Changing a helical binder on a glutaredoxin surface, one mutant at a time

How does a small protein hold a surface that offers so many kinds of chemistry at once? The target is a glutaredoxin family protein from Bacillota, a member of a family of small redox proteins. Its binding site mixes aromatic rings, histidines and a proline with lysines, an arginine and a stretch of exposed backbone. A binder must cover the greasy parts, answer the charges, and satisfy the polar groups it buries.

The target sequence is: MKKITIYIRDNCIHCHHAKSWLTENSVNFEEKNISSNKEYLEELETQKINGVPYTIWTDDTTNTNGAILGFNPMKFKKEFT

The starting binder, a 67-residue helical miniprotein, is: PSAAYWRRVAERHKRSAKRDLRKALRRGIITEAQLAAFDRGLNRGDPDVLSAAQELLINNGLMHFDD

A model of the two together, with the target as the first chain:
């Protein structure tokens, strides 16, 4: 089972599309909004990620993990379906 | 969920990426050869090229979001 987290900000159309895609495909995810919580921004800075949307996952079944910076519906489909 | 809808979203992001990549060229972040390679991949609908373009644009503060 993948555990999915997406970092977003306010006023971000790519973030809106990513969240909408996940919701429409019934993919469970945790949302971290960096506009309203500096701790989430600090998490991205620690990972040296310079923008959003940033989607990370871990898969305990296959012992794998990954991340997608930005939003691409076809990569999301490949990775999360 | 509509596959056609998400194809239209992907096309919008492709057009936006092409515009922002031209800005990256003007600012000296990429070369003409790099722009041409991005354009070829984007034109053939390569999702890995779109993702690479978005990563480059995000990391350089150039990606158009909602303005």
């Amino acid at each position: 089972m993948k555990k999915i987290t997406i970092y977003i900000r306010d006023n971000c159309i790519h973030c809106h599309h990513a969240k909408s895609w996940l919701t429409e495909n019934s993919v469970n995810f945790e949302e971290k909004n960096i506009s309203s919580n500096k701790e989430y921004l600090e998490e991205l800075e620690t990972q040296k990620i310079n923008g959003v949307p940033y989607t990370i996952w871990t898969d305990d079944t296959t012992n794998t993990n990954g991340a997608i910076l930005g939003f691409n519906p076809m990569k999301f489909k490949k990775e999360f379906t | 969920p509509s596959a056609a809808y998400w194809r239209r979203v992907a096309e919008r992001h492709k057009r936006s990426a092409k515009r922002d990549l031209r800005k990256a060229l003007r600012r000296g972040i990429i070369t003409e050869a790099q722009l041409a390679a991005f354009d070829r991949g984007l034109n053939r609908g390569d999702p890995d090229v779109l993702s690479a373009a978005q990563e480059l644009l995000i990391n350089n503060g150039l990606m158009h979001f909602d303005d």

In this binder, helix 1 and helix 3 carry most of the contacts, and the C-terminal tail adds the rest. Trp6 sits against target His17, Ser20, Trp21, Phe71 and Pro73, while Asp48 forms a salt bridge with target Lys75. Every structure here, and every gain, loss or null result, is a computed estimate and not a measurement. Each mutant is compared with the best design so far.

What should happen when S51P puts a proline in helix 3, where binder Ser51 hydrogen-bonds to target Asn72? The mutant is less likely to bind, by the model, so the starting design stays in place. The model no longer gives Pro51 a reliable placement. Proline lacks the hydroxyl that serine offers and fits poorly inside a helix, which probably accounts for the loss.

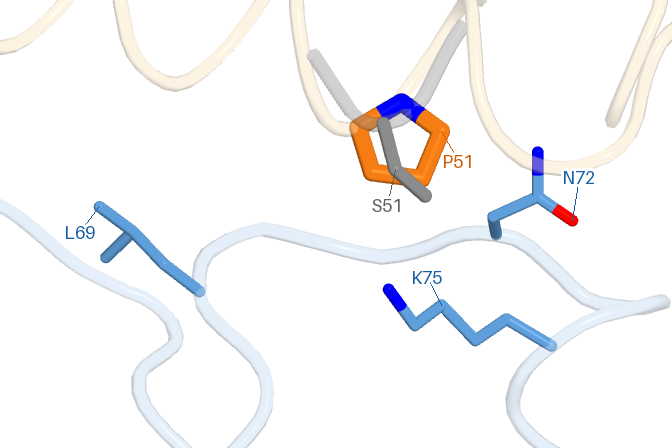
Close-up of S51P, with the old side chain gray, the new one orange, and target Leu69, Asn72 and Lys75 blue. Only one of the repeated predictions is pictured each time, with dashes for its possible hydrogen bonds; some don't hold up in repeat predictions, and the text doesn't count them.

Binder His13, in helix 1, lies against target His14 and hydrogen-bonds to target His17. Does H13Q give up too much? This mutant is predicted to strengthen binding and becomes the best design so far. The Gln13 side chain hydrogen-bonds to the backbone of target Phe71 and rests on Asn72. Elsewhere, binder Tyr5 gains a hydrogen bond to target His17, though binder Gln54 loses its own bond to the Phe71 backbone. A likely reason is that a neutral amide suits exposed backbone well.

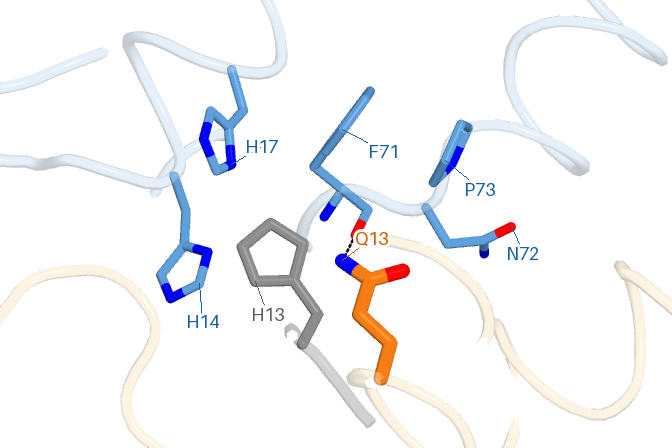
Close-up of H13Q, with target His14, His17, Phe71, Asn72 and Pro73.

Binder Ala10, also in helix 1, reaches only target Met74. Is there room for something much larger, as in A10W? The calculation favors the change, and it is carried forward. Trp10 now covers target Asn72, Pro73 and Met74, and binder Gln54 regains its hydrogen bond to the Phe71 backbone. The small alanine probably left nonpolar surface uncovered that a broad aromatic ring can fill.

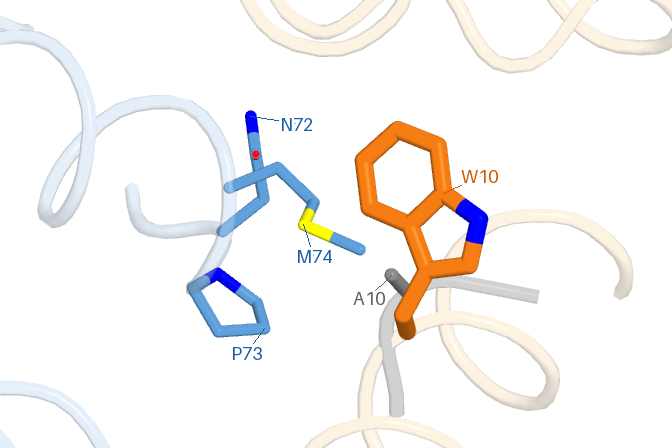
Close-up of A10W, with target Asn72, Pro73 and Met74.

In the C-terminal tail, binder Met63 and Phe65 both lean on target His14. What if M63Y and F65E replace them together? The double mutant is expected to be a stronger binder, and it is now the best design so far. Tyr63 keeps the His14 contact, while Glu65 forms a salt bridge with target Arg9 and its side chain hydrogen-bonds to the backbone of Ile13. The new charge pairing is a plausible source of the gain, but the two changes are not separated.

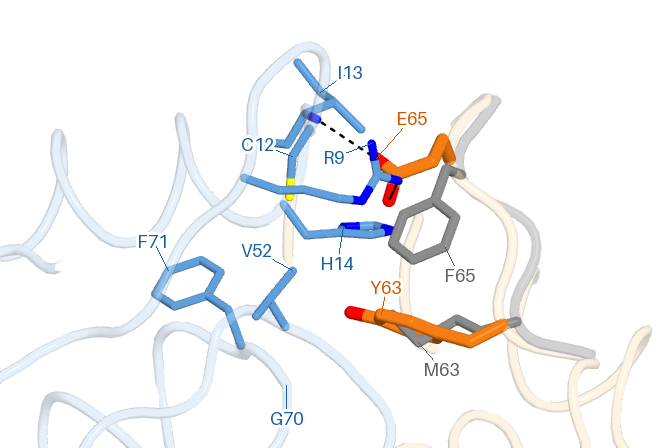
Close-up of M63Y and F65E, with target Arg9, Cys12, Ile13, His14, Val52, Gly70 and Phe71.

Can a smaller ring do the work of binder Trp6, which touches five target residues and hydrogen-bonds to target Glu24? The mutant carries W6F along with L50V, a trim in helix 3 where binder Leu50 meets target Asn72. It is computed to be strongly unfavorable and is dropped. Phe6 still meets Ser20, Trp21, Glu24 and Phe71, but it loses His17, Pro73 and the hydrogen bond. Val50 holds Asn72 and adds Met74. Phenylalanine's smaller, wholly nonpolar ring may be the weak point, though L50V could share the blame.

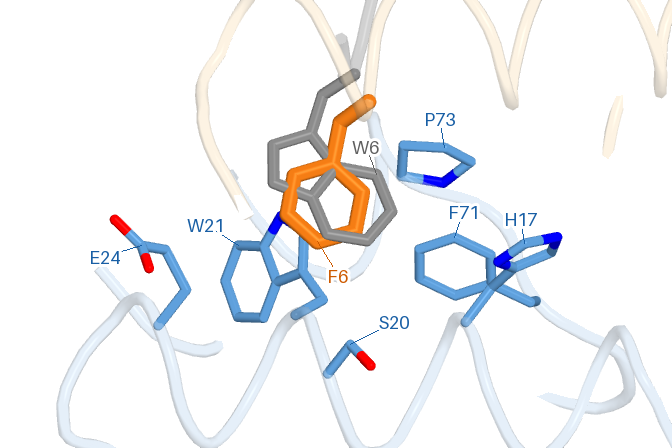
Close-up of W6F, with target His17, Ser20, Trp21, Glu24, Phe71 and Pro73.

Suppose L50V is instead paired with Y63H, which alters the tail ring that covers target His14. Does this combination fare any better? No: it is predicted to weaken binding greatly, and the best design so far is unchanged. Val50 still touches target Asn72, but His63 makes only marginal contact with His14. Histidine's ring is smaller and more polar than tyrosine's, which may explain the lost contact, yet the pair leaves the cause open.

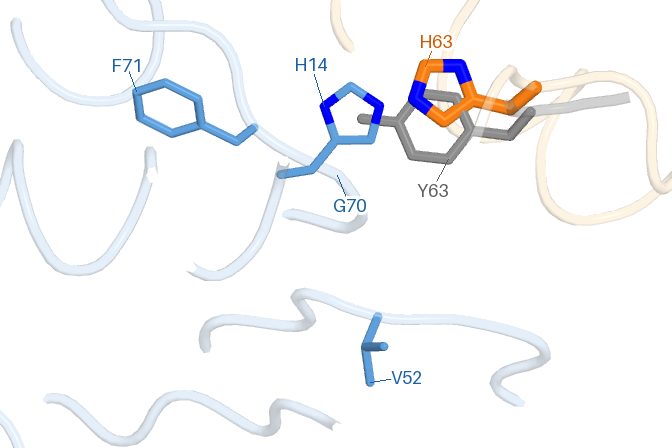
Close-up of Y63H, with target His14, Val52, Gly70 and Phe71.

Next come two acids. Y5E replaces a helix 1 tyrosine that hydrogen-bonds to target His17, and N59D replaces a helix 3 asparagine that hydrogen-bonds to target Asn50. Are the added charges tolerated? By the model, this mutant is far less likely to bind, and it is set aside. Neither new side chain gets a trustworthy position. Trading neutral polar groups for negative charges may cost more than it returns here, but which change matters more is unknown.

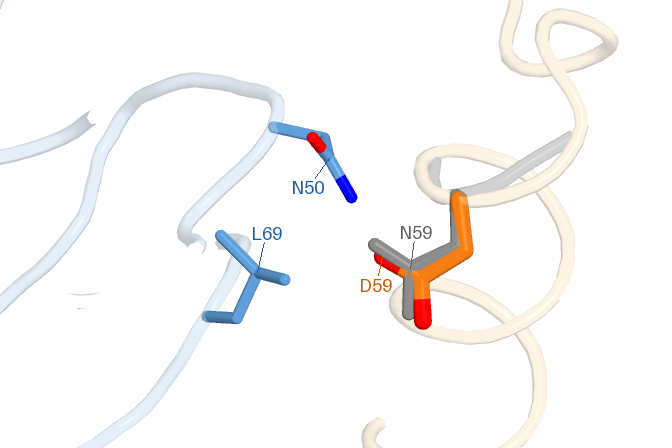
Close-up of N59D, the mutant laid onto the earlier design's pose, with target Asn50 and Leu69.

What if three polar or charged positions change at once? In Q13L, the old glutamine hydrogen-bonds to the Phe71 backbone and touches Asn72, both on the target. In D48Q, the old aspartate pairs with target Lys75 and Lys78. In E55Q, the old glutamate lies against target Leu69. The calculation strongly disfavors the triple mutant, so nothing is kept. None of the three new residues is placed with any certainty. Leucine cannot replace glutamine's hydrogen bond, and glutamine has no charge to offer the lysines; either could contribute.

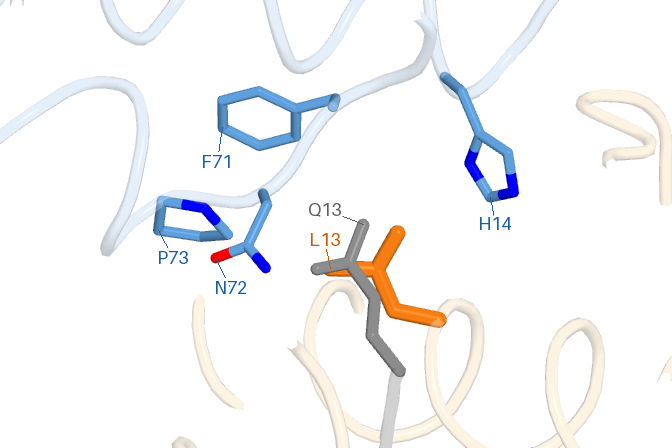
Close-up of Q13L, with target His14, Phe71, Asn72 and Pro73.

Binder Arg7 has no lasting contact with the target, while the backbone of binder His64 hydrogen-bonds to target His14. Do R7D and H64P disturb the complex? The model sees practically no difference, and the best design so far stays as it is. Asp7 also makes no lasting contact, and Pro64 hardly reaches His14. Proline has no backbone N–H within a chain, which may be why the bond goes; losing it appears to cost little in this pair.

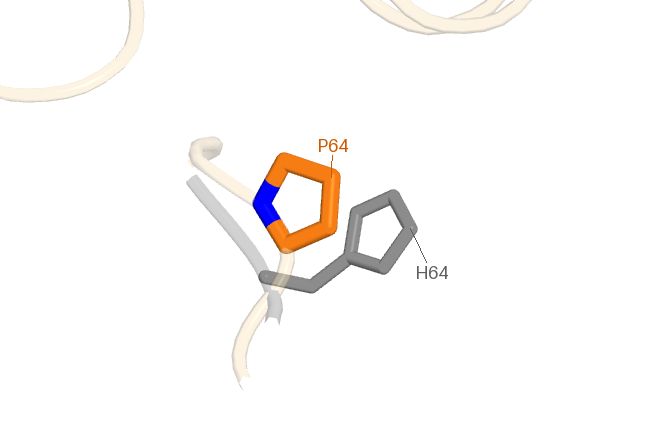
Close-up of H64P, with no target residue near enough to be drawn.

Are near-copies safe in helix 3? S51T adds a methyl group to a serine that now touches target Lys75, and Q54E puts a charge on a side chain that hydrogen-bonds to the backbone of target Phe71. This mutant is expected to be a much weaker binder and is not adopted. Yet Thr51 hydrogen-bonds to target Asn72, and Glu54 keeps the Phe71 bond. Some neighboring contacts shift, including the loss of binder Val9 from target Pro73, but the contacts alone do not explain so large a drop.

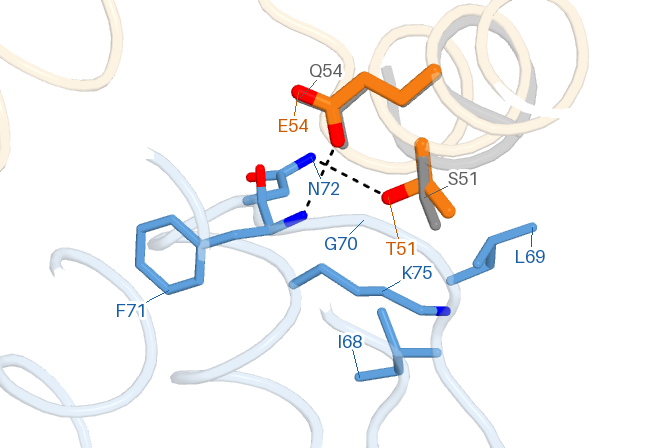
Close-up of S51T and Q54E, with target Ile68, Leu69, Gly70, Phe71, Asn72 and Lys75.

Three changes now fall in the N-terminal half. P1M replaces a terminal proline resting on target Glu24, Y5F removes the hydroxyl that hydrogen-bonds to target His17, and R27E reverses a charge that has no lasting target contact. Is the set an improvement? It is computed to be favorable, and all three changes are carried forward. Met1 still touches Glu24 and adds a backbone hydrogen bond to it; Phe5 lies against His17; Glu27 remains without a steady partner. The added Glu24 bond may help, but the gain cannot be assigned to one change.

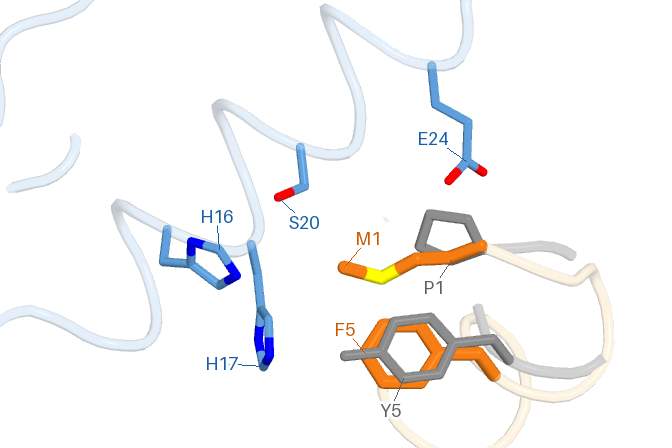
Close-up of P1M and Y5F, with target His16, His17, Ser20 and Glu24.

Would tyrosine, which has a polar hydroxyl, stand in for binder Trp6 and its hydrogen bond to target Glu24? W6Y is tested with P47E, which replaces a helix 3 proline lying on target Met74 and Lys75. The pair is predicted to weaken binding severely, and it is rejected. Neither Tyr6 nor Glu47 has a dependable placement. Tyrosine's smaller ring may cover too little of the site, although P47E may also be at fault.

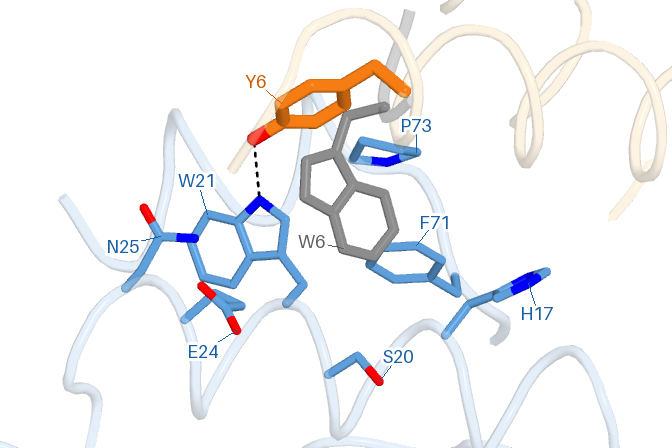
Close-up of W6Y, with target His17, Ser20, Trp21, Glu24, Asn25, Phe71 and Pro73.

How much depends on Trp10, now lying over target Asn72, Pro73 and Met74? W10N removes it, alongside E55P, where the glutamate touches target Leu69, and D67N, at a chain end with no steady contact. The result is strongly unfavorable in the calculation, and the mutant is discarded. The model is unsure of all three new side chains. Asparagine is small and polar, a poor cover for proline and methionine, while a proline within helix 3 may do harm of its own.

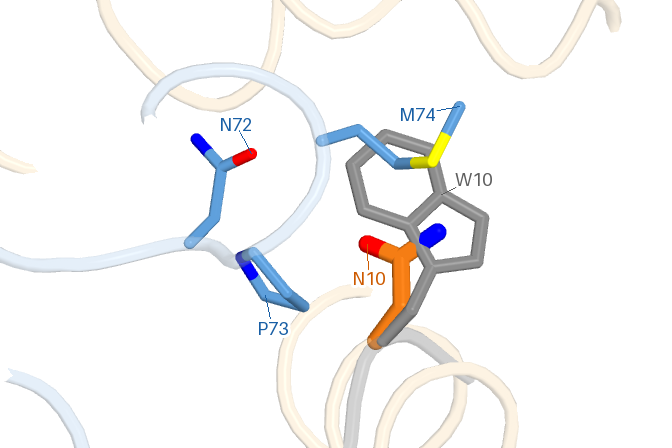
Close-up of W10N, the mutant laid onto the earlier design's pose, with target Asn72, Pro73 and Met74.

Binder Asp66, in the tail, has no steady target contact. Does D66E, one carbon longer with the same charge, find one? The computed effect is neutral, so the change is not kept. Glu66 just brushes target Ile13. With the charge unchanged and so little contact gained, a flat result is unsurprising.

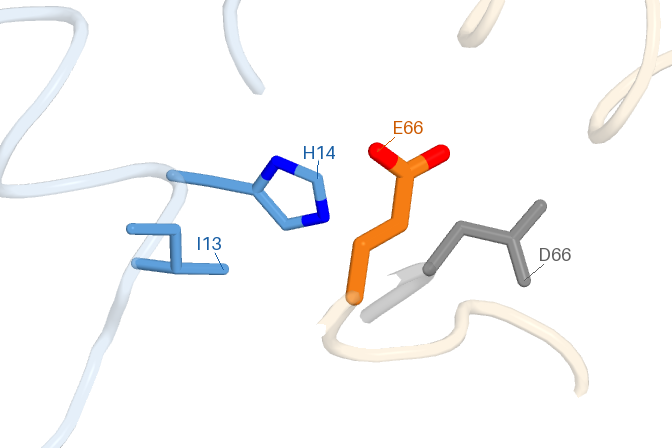
Close-up of D66E, with target Ile13 and His14.

Can nonpolar contacts be tuned without changing their character? V9I enlarges a helix 1 side chain that touches target Pro73, and L50M swaps a branched side chain for a more flexible one beside target Asn72. The model rates this mutant more likely to bind, and it becomes the best design so far. Ile9 stays on Pro73 and Met50 on Asn72, so the listed contacts are the same. Slightly fuller nonpolar packing is a reasonable guess, but neither change is tested alone.

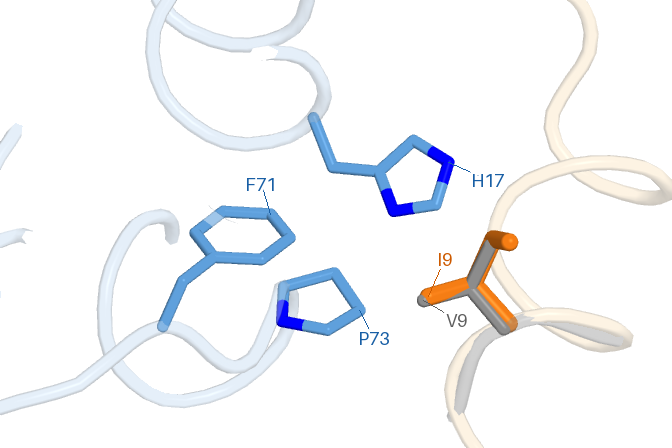
Close-up of V9I, with target His17, Phe71 and Pro73.

Finally, does the tail tyrosine need its hydroxyl? Y63F removes it from the ring that covers target His14, while F5L replaces a helix 1 ring that lightly touches target His17. The mutant is disfavored by the calculation, and the previous best remains. Phe63 still covers His14, but Leu5 has no steady contact, and binder Ile9 loses target Pro73. Losing the aromatic ring at position 5 may matter, as may the missing hydroxyl; the pair cannot say which.

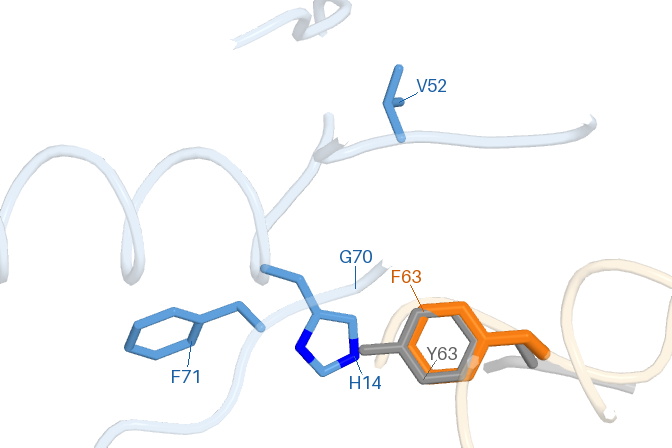
Close-up of Y63F, with target His14, Val52, Gly70 and Phe71.

The overall best is therefore the mutant that brought in V9I and L50M, built on all the earlier kept changes. It is predicted to bind far better than the starting design: MSAAFWRRIWERQKRSAKRDLRKALREGIITEAQLAAFDRGLNRGDPDVMSAAQELLINNGLYHEDD

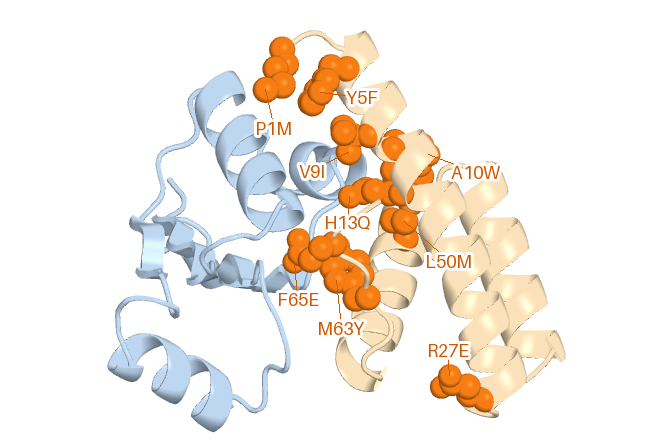
The whole final complex, with the target pale blue, the binder pale orange, and the side chains that differ from the start shown as orange spheres.

What, then, does this target want from a binder? On helix 1, the predictions favor tryptophan at positions 6 and 10, to cover the surface around target Trp21, Phe71, Pro73 and Met74. The gain from A10W stands on its own; the losses with Phe6, Tyr6 and Asn10 all come with other changes. Position 13 favors glutamine over histidine, also in a clean comparison, for its bond to the Phe71 backbone. Phenylalanine at 5 and isoleucine at 9 belong to favorable combinations.

On helix 3, the predictions favor keeping Asp48 opposite target Lys75 and Lys78, Asn59 beside Asn50, and Ser51, Gln54 and Glu55 as they are. Proline at 51 is unfavorable by itself; the other warnings here come from combined changes. Methionine at 50 appears in a favorable pair, valine in two very poor ones. In the tail, Tyr63 over target His14 and Glu65 facing Arg9 are favored together, while positions 64 and 66 look more forgiving.

What is best avoided, by these estimates, is shrinking the large rings, adding proline within helix 3, or placing new charges where neutral polar groups already fit.